# A minibinder against a Metallosphaera hydrogenase maturation protease

The binder covers a surface of the Metallosphaera hydrogenase maturation protease made up of an exposed strand, the acidic turn and loop that follow it, and a neighbouring helix. All structures and binding outcomes described here come from computation, and none has been measured.

Target sequence: MRLIGVGNELHGDEGGRIVEDFGGLFIGPNLDAMDELMRDEDEVIVVDSAKSVRFLVLGLEEIYPGVLSYSELEEYLMRARMRGVKAKVTIVAFSRGHEGEARCFLTCLLSRRST

Starting binder, 74 residues: SKEFDRIMDANKARLAEEILEMFRSLGAKDNPTLASALQSSLDDIEAFVKSQGFDDAVKTTQEVKAKIEAELNS

The target's strand runs from F55 to G59 and leads to E61, E62 and a loop bearing Y64. Its helix presents C104, F105 and C108, with R112 just beyond. The binder meets this surface with its first two helices. Each variant is built on, and compared with, the best design so far, called the incumbent. All swaps are in the binder.

## The face around target F55 and F105

The first variant combines E18Q and L34F and is predicted to bind more weakly than the starting design. Binder E18, in the first helix, lies near the like-charged target E62, while L34, in the second, rests against target F105 and C108. The variant has no reliable placement on the target. Glutamine should ease the repulsion and phenylalanine may crowd the helix, but their effects cannot be separated.

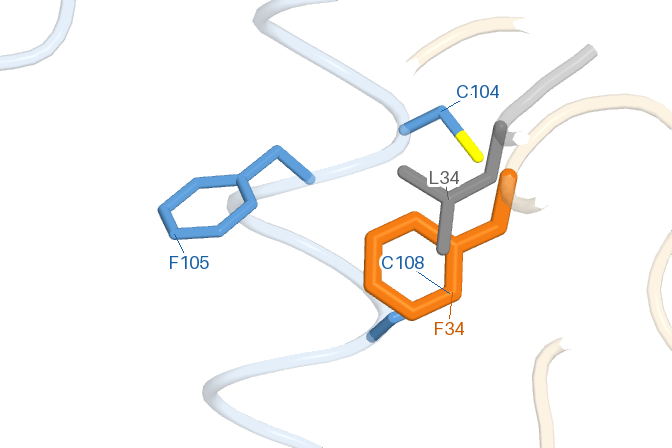
L34F beside target C104, F105 and C108, with the old side chain in gray, the new one in orange and target residues in blue. Only one of the repeated predictions is pictured each time, with dashes for its possible hydrogen bonds; the discussion ignores those that don't recur across predictions.

L38I also gives weaker predicted binding. Binder L38, in the second helix, only grazes target F55, so its contacts do little to explain why the variant cannot be placed with confidence. Isoleucine branches next to the backbone and may suit this helical position less well.

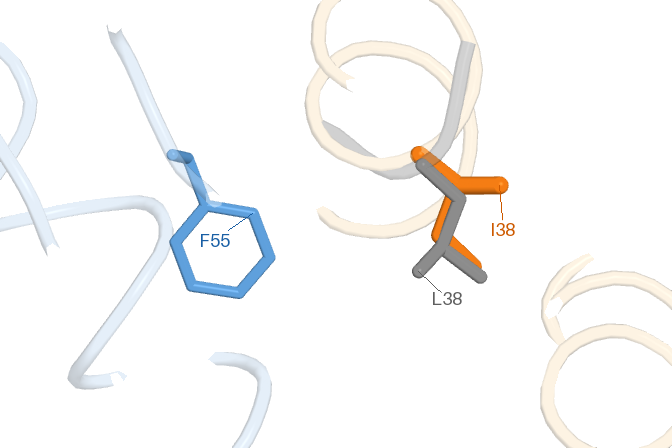
L38I near target F55, with the variant laid onto the incumbent's pose.

With L34A alone, the binder is predicted to bind more weakly. Leucine reaches target F105 and C108, whereas the alanine variant finds no dependable position. A methyl group is probably too short to cover this nonpolar patch.

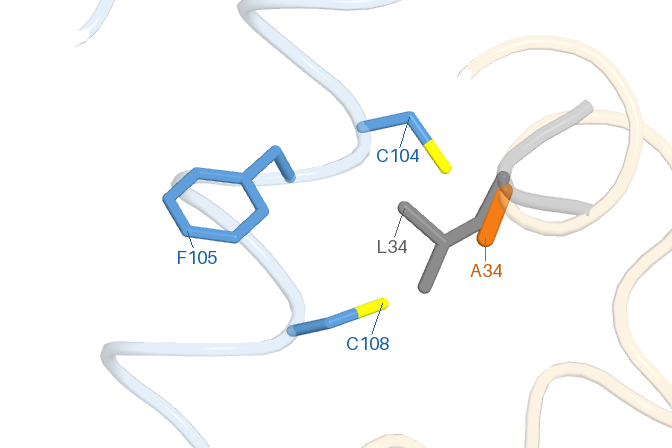
L34A, superimposed on the incumbent's pose, with target C104, F105 and C108.

## Target E62 and the start of the strand

The pair L15R and D44N is predicted to bind far more tightly and becomes the incumbent. In the binder's first helix, R15 keeps the contacts that leucine made with target L58 and E62 and adds a salt bridge to E62. Arginine suits such a site because its stem can lie on a nonpolar neighbour while its tip pairs with an acid. In the second helix, N44 stays against target V53 and gains L56, but lacks the aspartate's hydrogen bond to the R54 backbone.

Elsewhere, binder S36 now hydrogen-bonds to target R54 and binder L38 reaches target F105, while binder I45 leaves target L56. The salt bridge is a plausible source of the gain, although neither swap is tested alone.

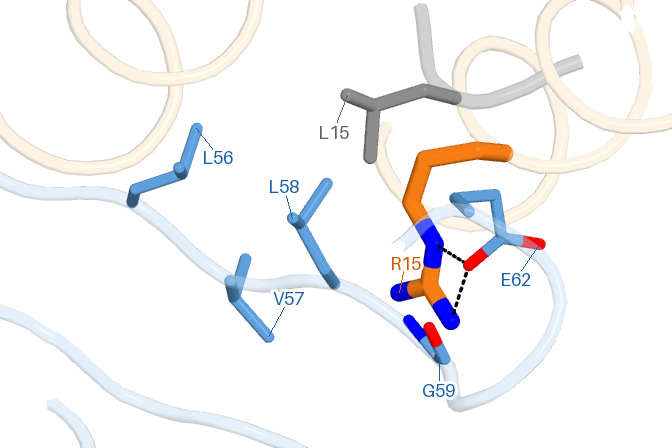
L15R with target L56, V57, L58, G59 and E62.

Adding K12R and F48M weakens predicted binding. Binder K12, in the first helix, touches target E62 and Y64 and hydrogen-bonds to the E62 backbone. Arginine shifts that bond to the E61 backbone and loses Y64. In the second helix, M48 still meets target Y64, though without an aromatic ring, and binder M22 loses target V57. Poorer coverage of the tyrosine could account for the result, with either swap contributing.

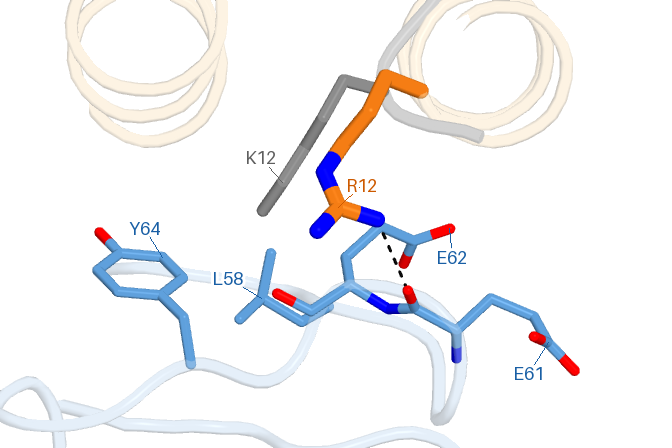
K12R among target L58, E61, E62 and Y64.

## The end of the target helix and the middle of the strand

L26V is predicted to bind far more weakly. Binder L26, at the end of the first helix, nestles among target F105, C108 and R112, and with valine no convincing complex emerges. The shorter, differently branched side chain probably fits this site poorly.

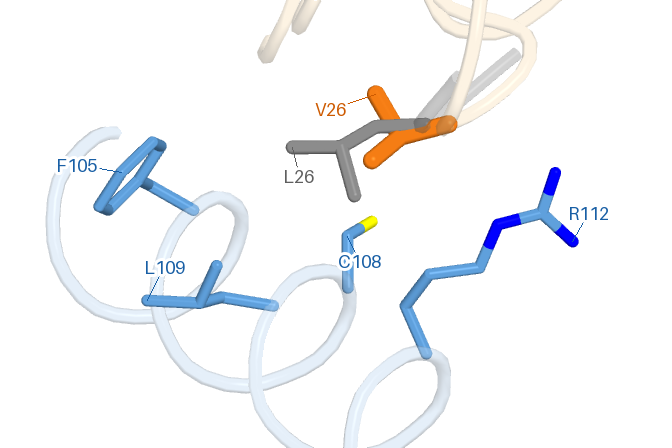
L26V overlaid on the incumbent's pose, with target F105, C108, L109 and R112.

Much weaker binding is likewise predicted for L26P with E69V, and the binder's position becomes uncertain. Proline removes the leucine's reach toward the target helix and may distort the binder's own helix. Binder E69, in the third helix, has no consistent target contact, so position 26 is the likelier cause.

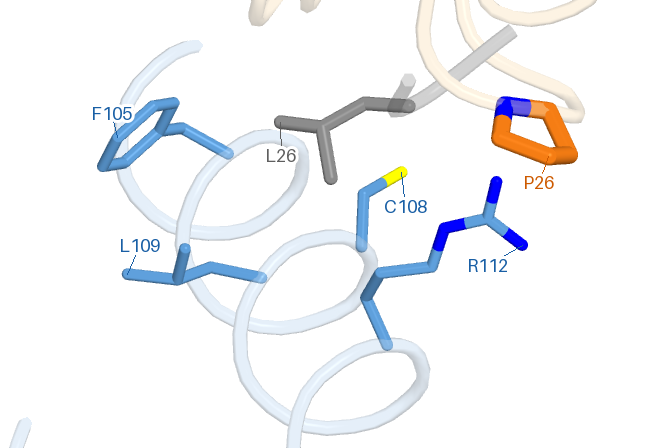
L26P near target F105, C108, L109 and R112, shown on the incumbent's pose.

For L26Y with S41K, predicted binding is again far weaker, with no trustworthy placement. Tyrosine brings a large, rigid ring to the leucine's site. Binder S41, in the second helix, lies tight against the target strand: it touches L56, hydrogen-bonds to the V57 backbone and shares a backbone-to-backbone bond with F55. Lysine may be too long for so close an approach, and either swap could be disruptive.

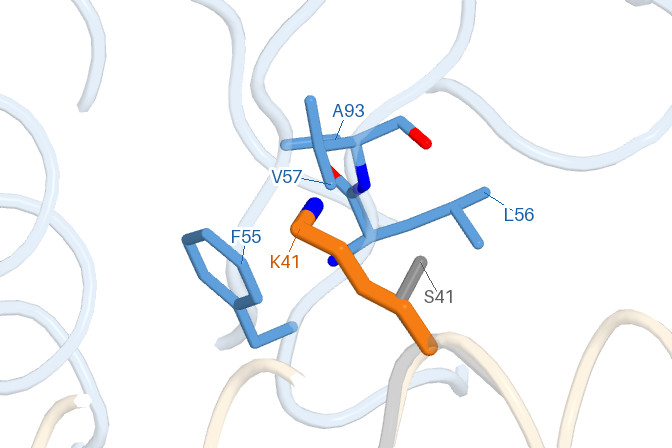
S41K laid onto the incumbent's pose, with target F55, L56, V57 and A93.

## The strand and its flanks

The variant carrying F4Y and S40N is predicted to bind more tightly and takes over as incumbent. Binder F4, early in the first helix, has no steady target contact, and tyrosine only brushes target R81. In the second helix, N40 preserves the serine's hydrogen bond to the target F55 backbone and also lies against R54. Binder I19 and I45 gain contacts with target V57 and L58, respectively. The binder seems to settle more fully along the strand, but the credit cannot be assigned to one swap.

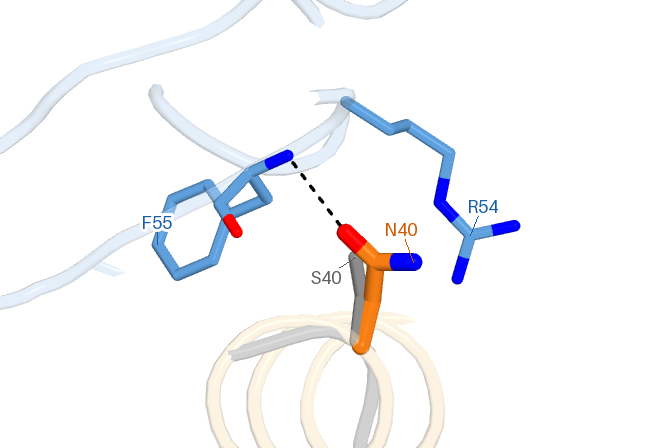
S40N beside target R54 and F55.

L26I leads to far weaker predicted binding. The leucine's contacts with target F105, C108 and R112 give way to an unreliable placement. Isoleucine has the same size and similar hydrophobicity, so this swap, together with the others at position 26, suggests that leucine's particular shape matters.

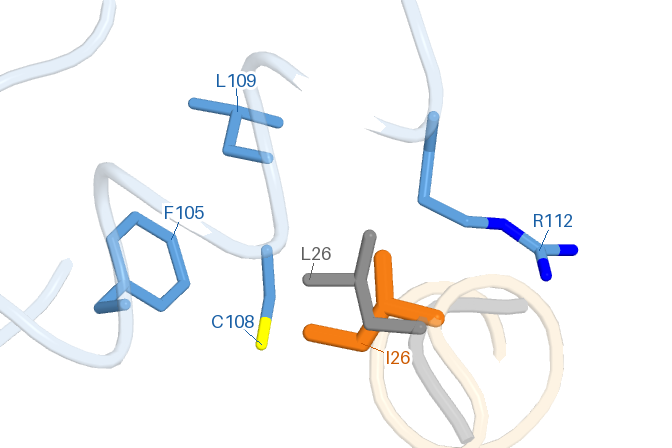
L26I with target F105, C108, L109 and R112.

Together, L34S and N44I are predicted to bind much more weakly, and the complex is poorly defined. Serine puts a small polar group where leucine covers target F105 and C108. In the incumbent, binder N44 touches target V53 and now hydrogen-bonds to the F55 backbone, which an isoleucine side chain cannot do. Both losses may count.

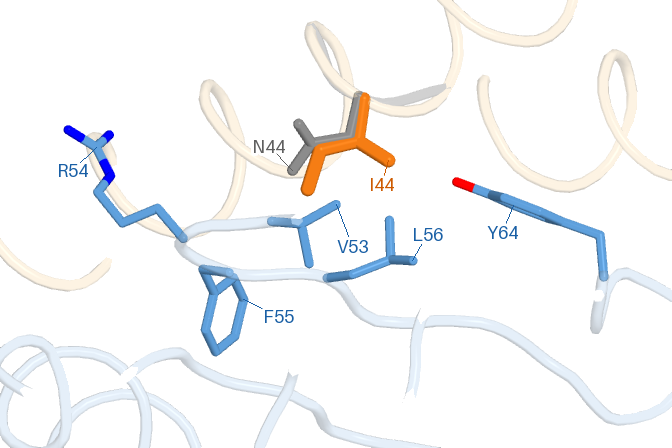
N44I on the incumbent's pose, with target V53, R54, F55, L56 and Y64.

The charge reversal R15E is predicted to weaken binding greatly. Arginine lies against target L58 and forms a salt bridge with E62, whereas the glutamate variant has no settled position. Facing one acid with another is the likely problem, which supports a role for the R15 salt bridge.

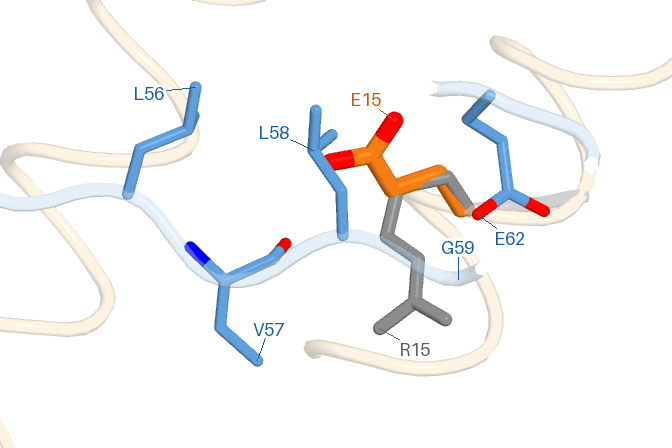
R15E superimposed on the incumbent's pose, near target L56, V57, L58, G59 and E62.

L38Y with N44W also binds far more weakly in the prediction, without a credible placement. Binder L38 contacts target F105, and N44 sits against V53 and the F55 backbone. Large rings at these positions may hold the second helix away from the target, though neither is tested separately.

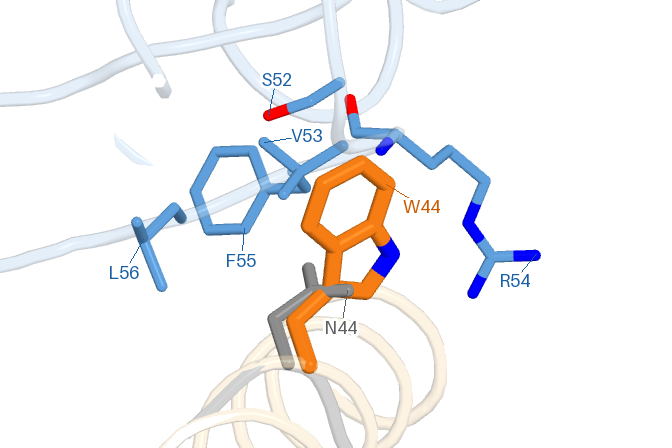
N44W overlaid on the incumbent's pose, with target S52, V53, R54, F55 and L56.

## The Y64 loop and the faces of the strand

M22I with F48W is predicted to bind more weakly. Binder M22, in the first helix, bridges target V57 and F105, which the shorter isoleucine hardly reaches. W48 keeps target Y64 and adds P65. Binder L26 and I45 gain target L109 and L56, respectively, but binder I19 loses target V57 and binder L38 loses target F105. Looser packing between strand and helix may outweigh the additions at the edges.

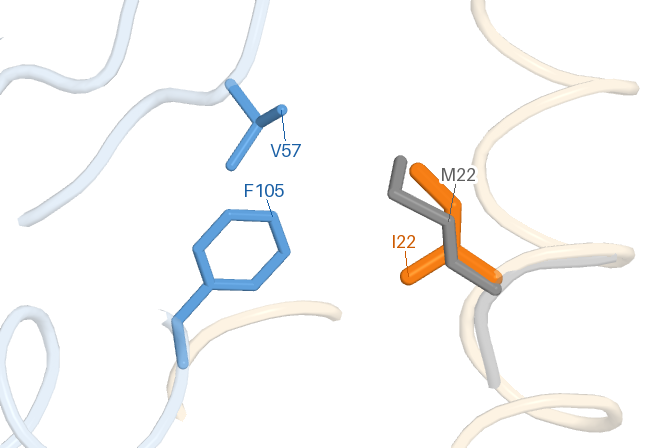
M22I with target V57 and F105.

K12F is predicted to bind far more tightly and becomes the incumbent. Phenylalanine gives up the lysine's hydrogen bond to the target E62 backbone and its contact with Y64, and lies against E62 and V67. Target Y64 is now met by binder Y4 and by a hydrogen bond from binder D5, while binder M8 reaches target E62. Binder E18 no longer sits close to that acid, and binder L26 loses target F105. The ring appears to seat the first helix better against the loop, offering nonpolar coverage that neither lysine nor arginine matches.

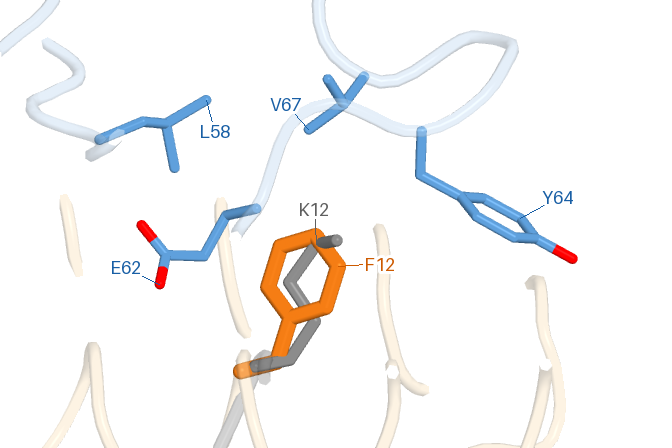
K12F among target L58, E62, Y64 and V67.

Combining F12G and N40Q makes predicted binding far weaker and leaves the binder without a reliable position. Glycine removes the ring that covers target E62 and V67 and tends to destabilize helices. Glutamine lengthens the side chain that touches target R54 and bonds to the F55 backbone, possibly misplacing its amide. The two effects are not resolved.

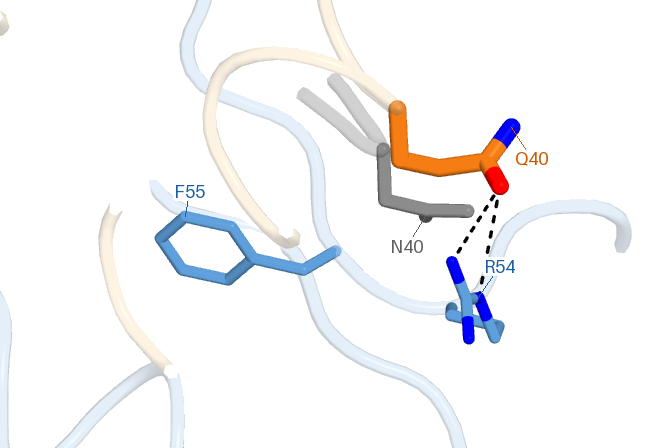
N40Q beside target R54 and F55.

## The assembled interface

The best design is the K12F variant, which carries F4Y, K12F, L15R, S40N and D44N. It is predicted to bind far more tightly than the starting design, with a confidently modelled interface.

Final binder: SKEYDRIMDANFARRAEEILEMFRSLGAKDNPTLASALQNSLDNIEAFVKSQGFDDAVKTTQEVKAKIEAELNS

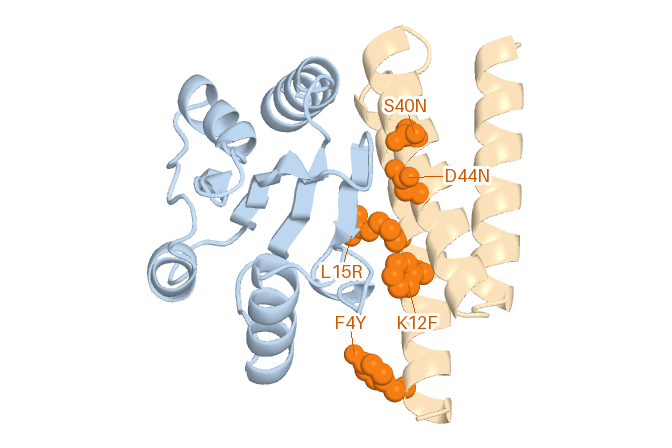
The final complex, with the target in pale blue, the binder in pale orange and side chains that differ from the start as orange spheres.

## What this target wants from a binder

At the target's acidic turn and loop, the predictions favor arginine at binder position 15 to pair with E62, and phenylalanine at 12 to cover E62 and V67. Target Y64 is surrounded by binder side chains, including Y4, D5, M8 and F48.

Along the target strand, they favor compact polar residues that can hydrogen-bond to exposed backbone: binder N40, S41 and N44. Against the target helix, they favor leucines at binder positions 26, 34 and 38, with M22 spanning target V57 and F105. The support for positions 22, 40, 41 and 44 comes only from paired swaps.

The clearest things to avoid, according to the predictions, are an acid at binder position 15, valine or isoleucine at 26, isoleucine at 38 and alanine at 34. Bulky replacements along the second helix also fare poorly, although each is seen only alongside another swap.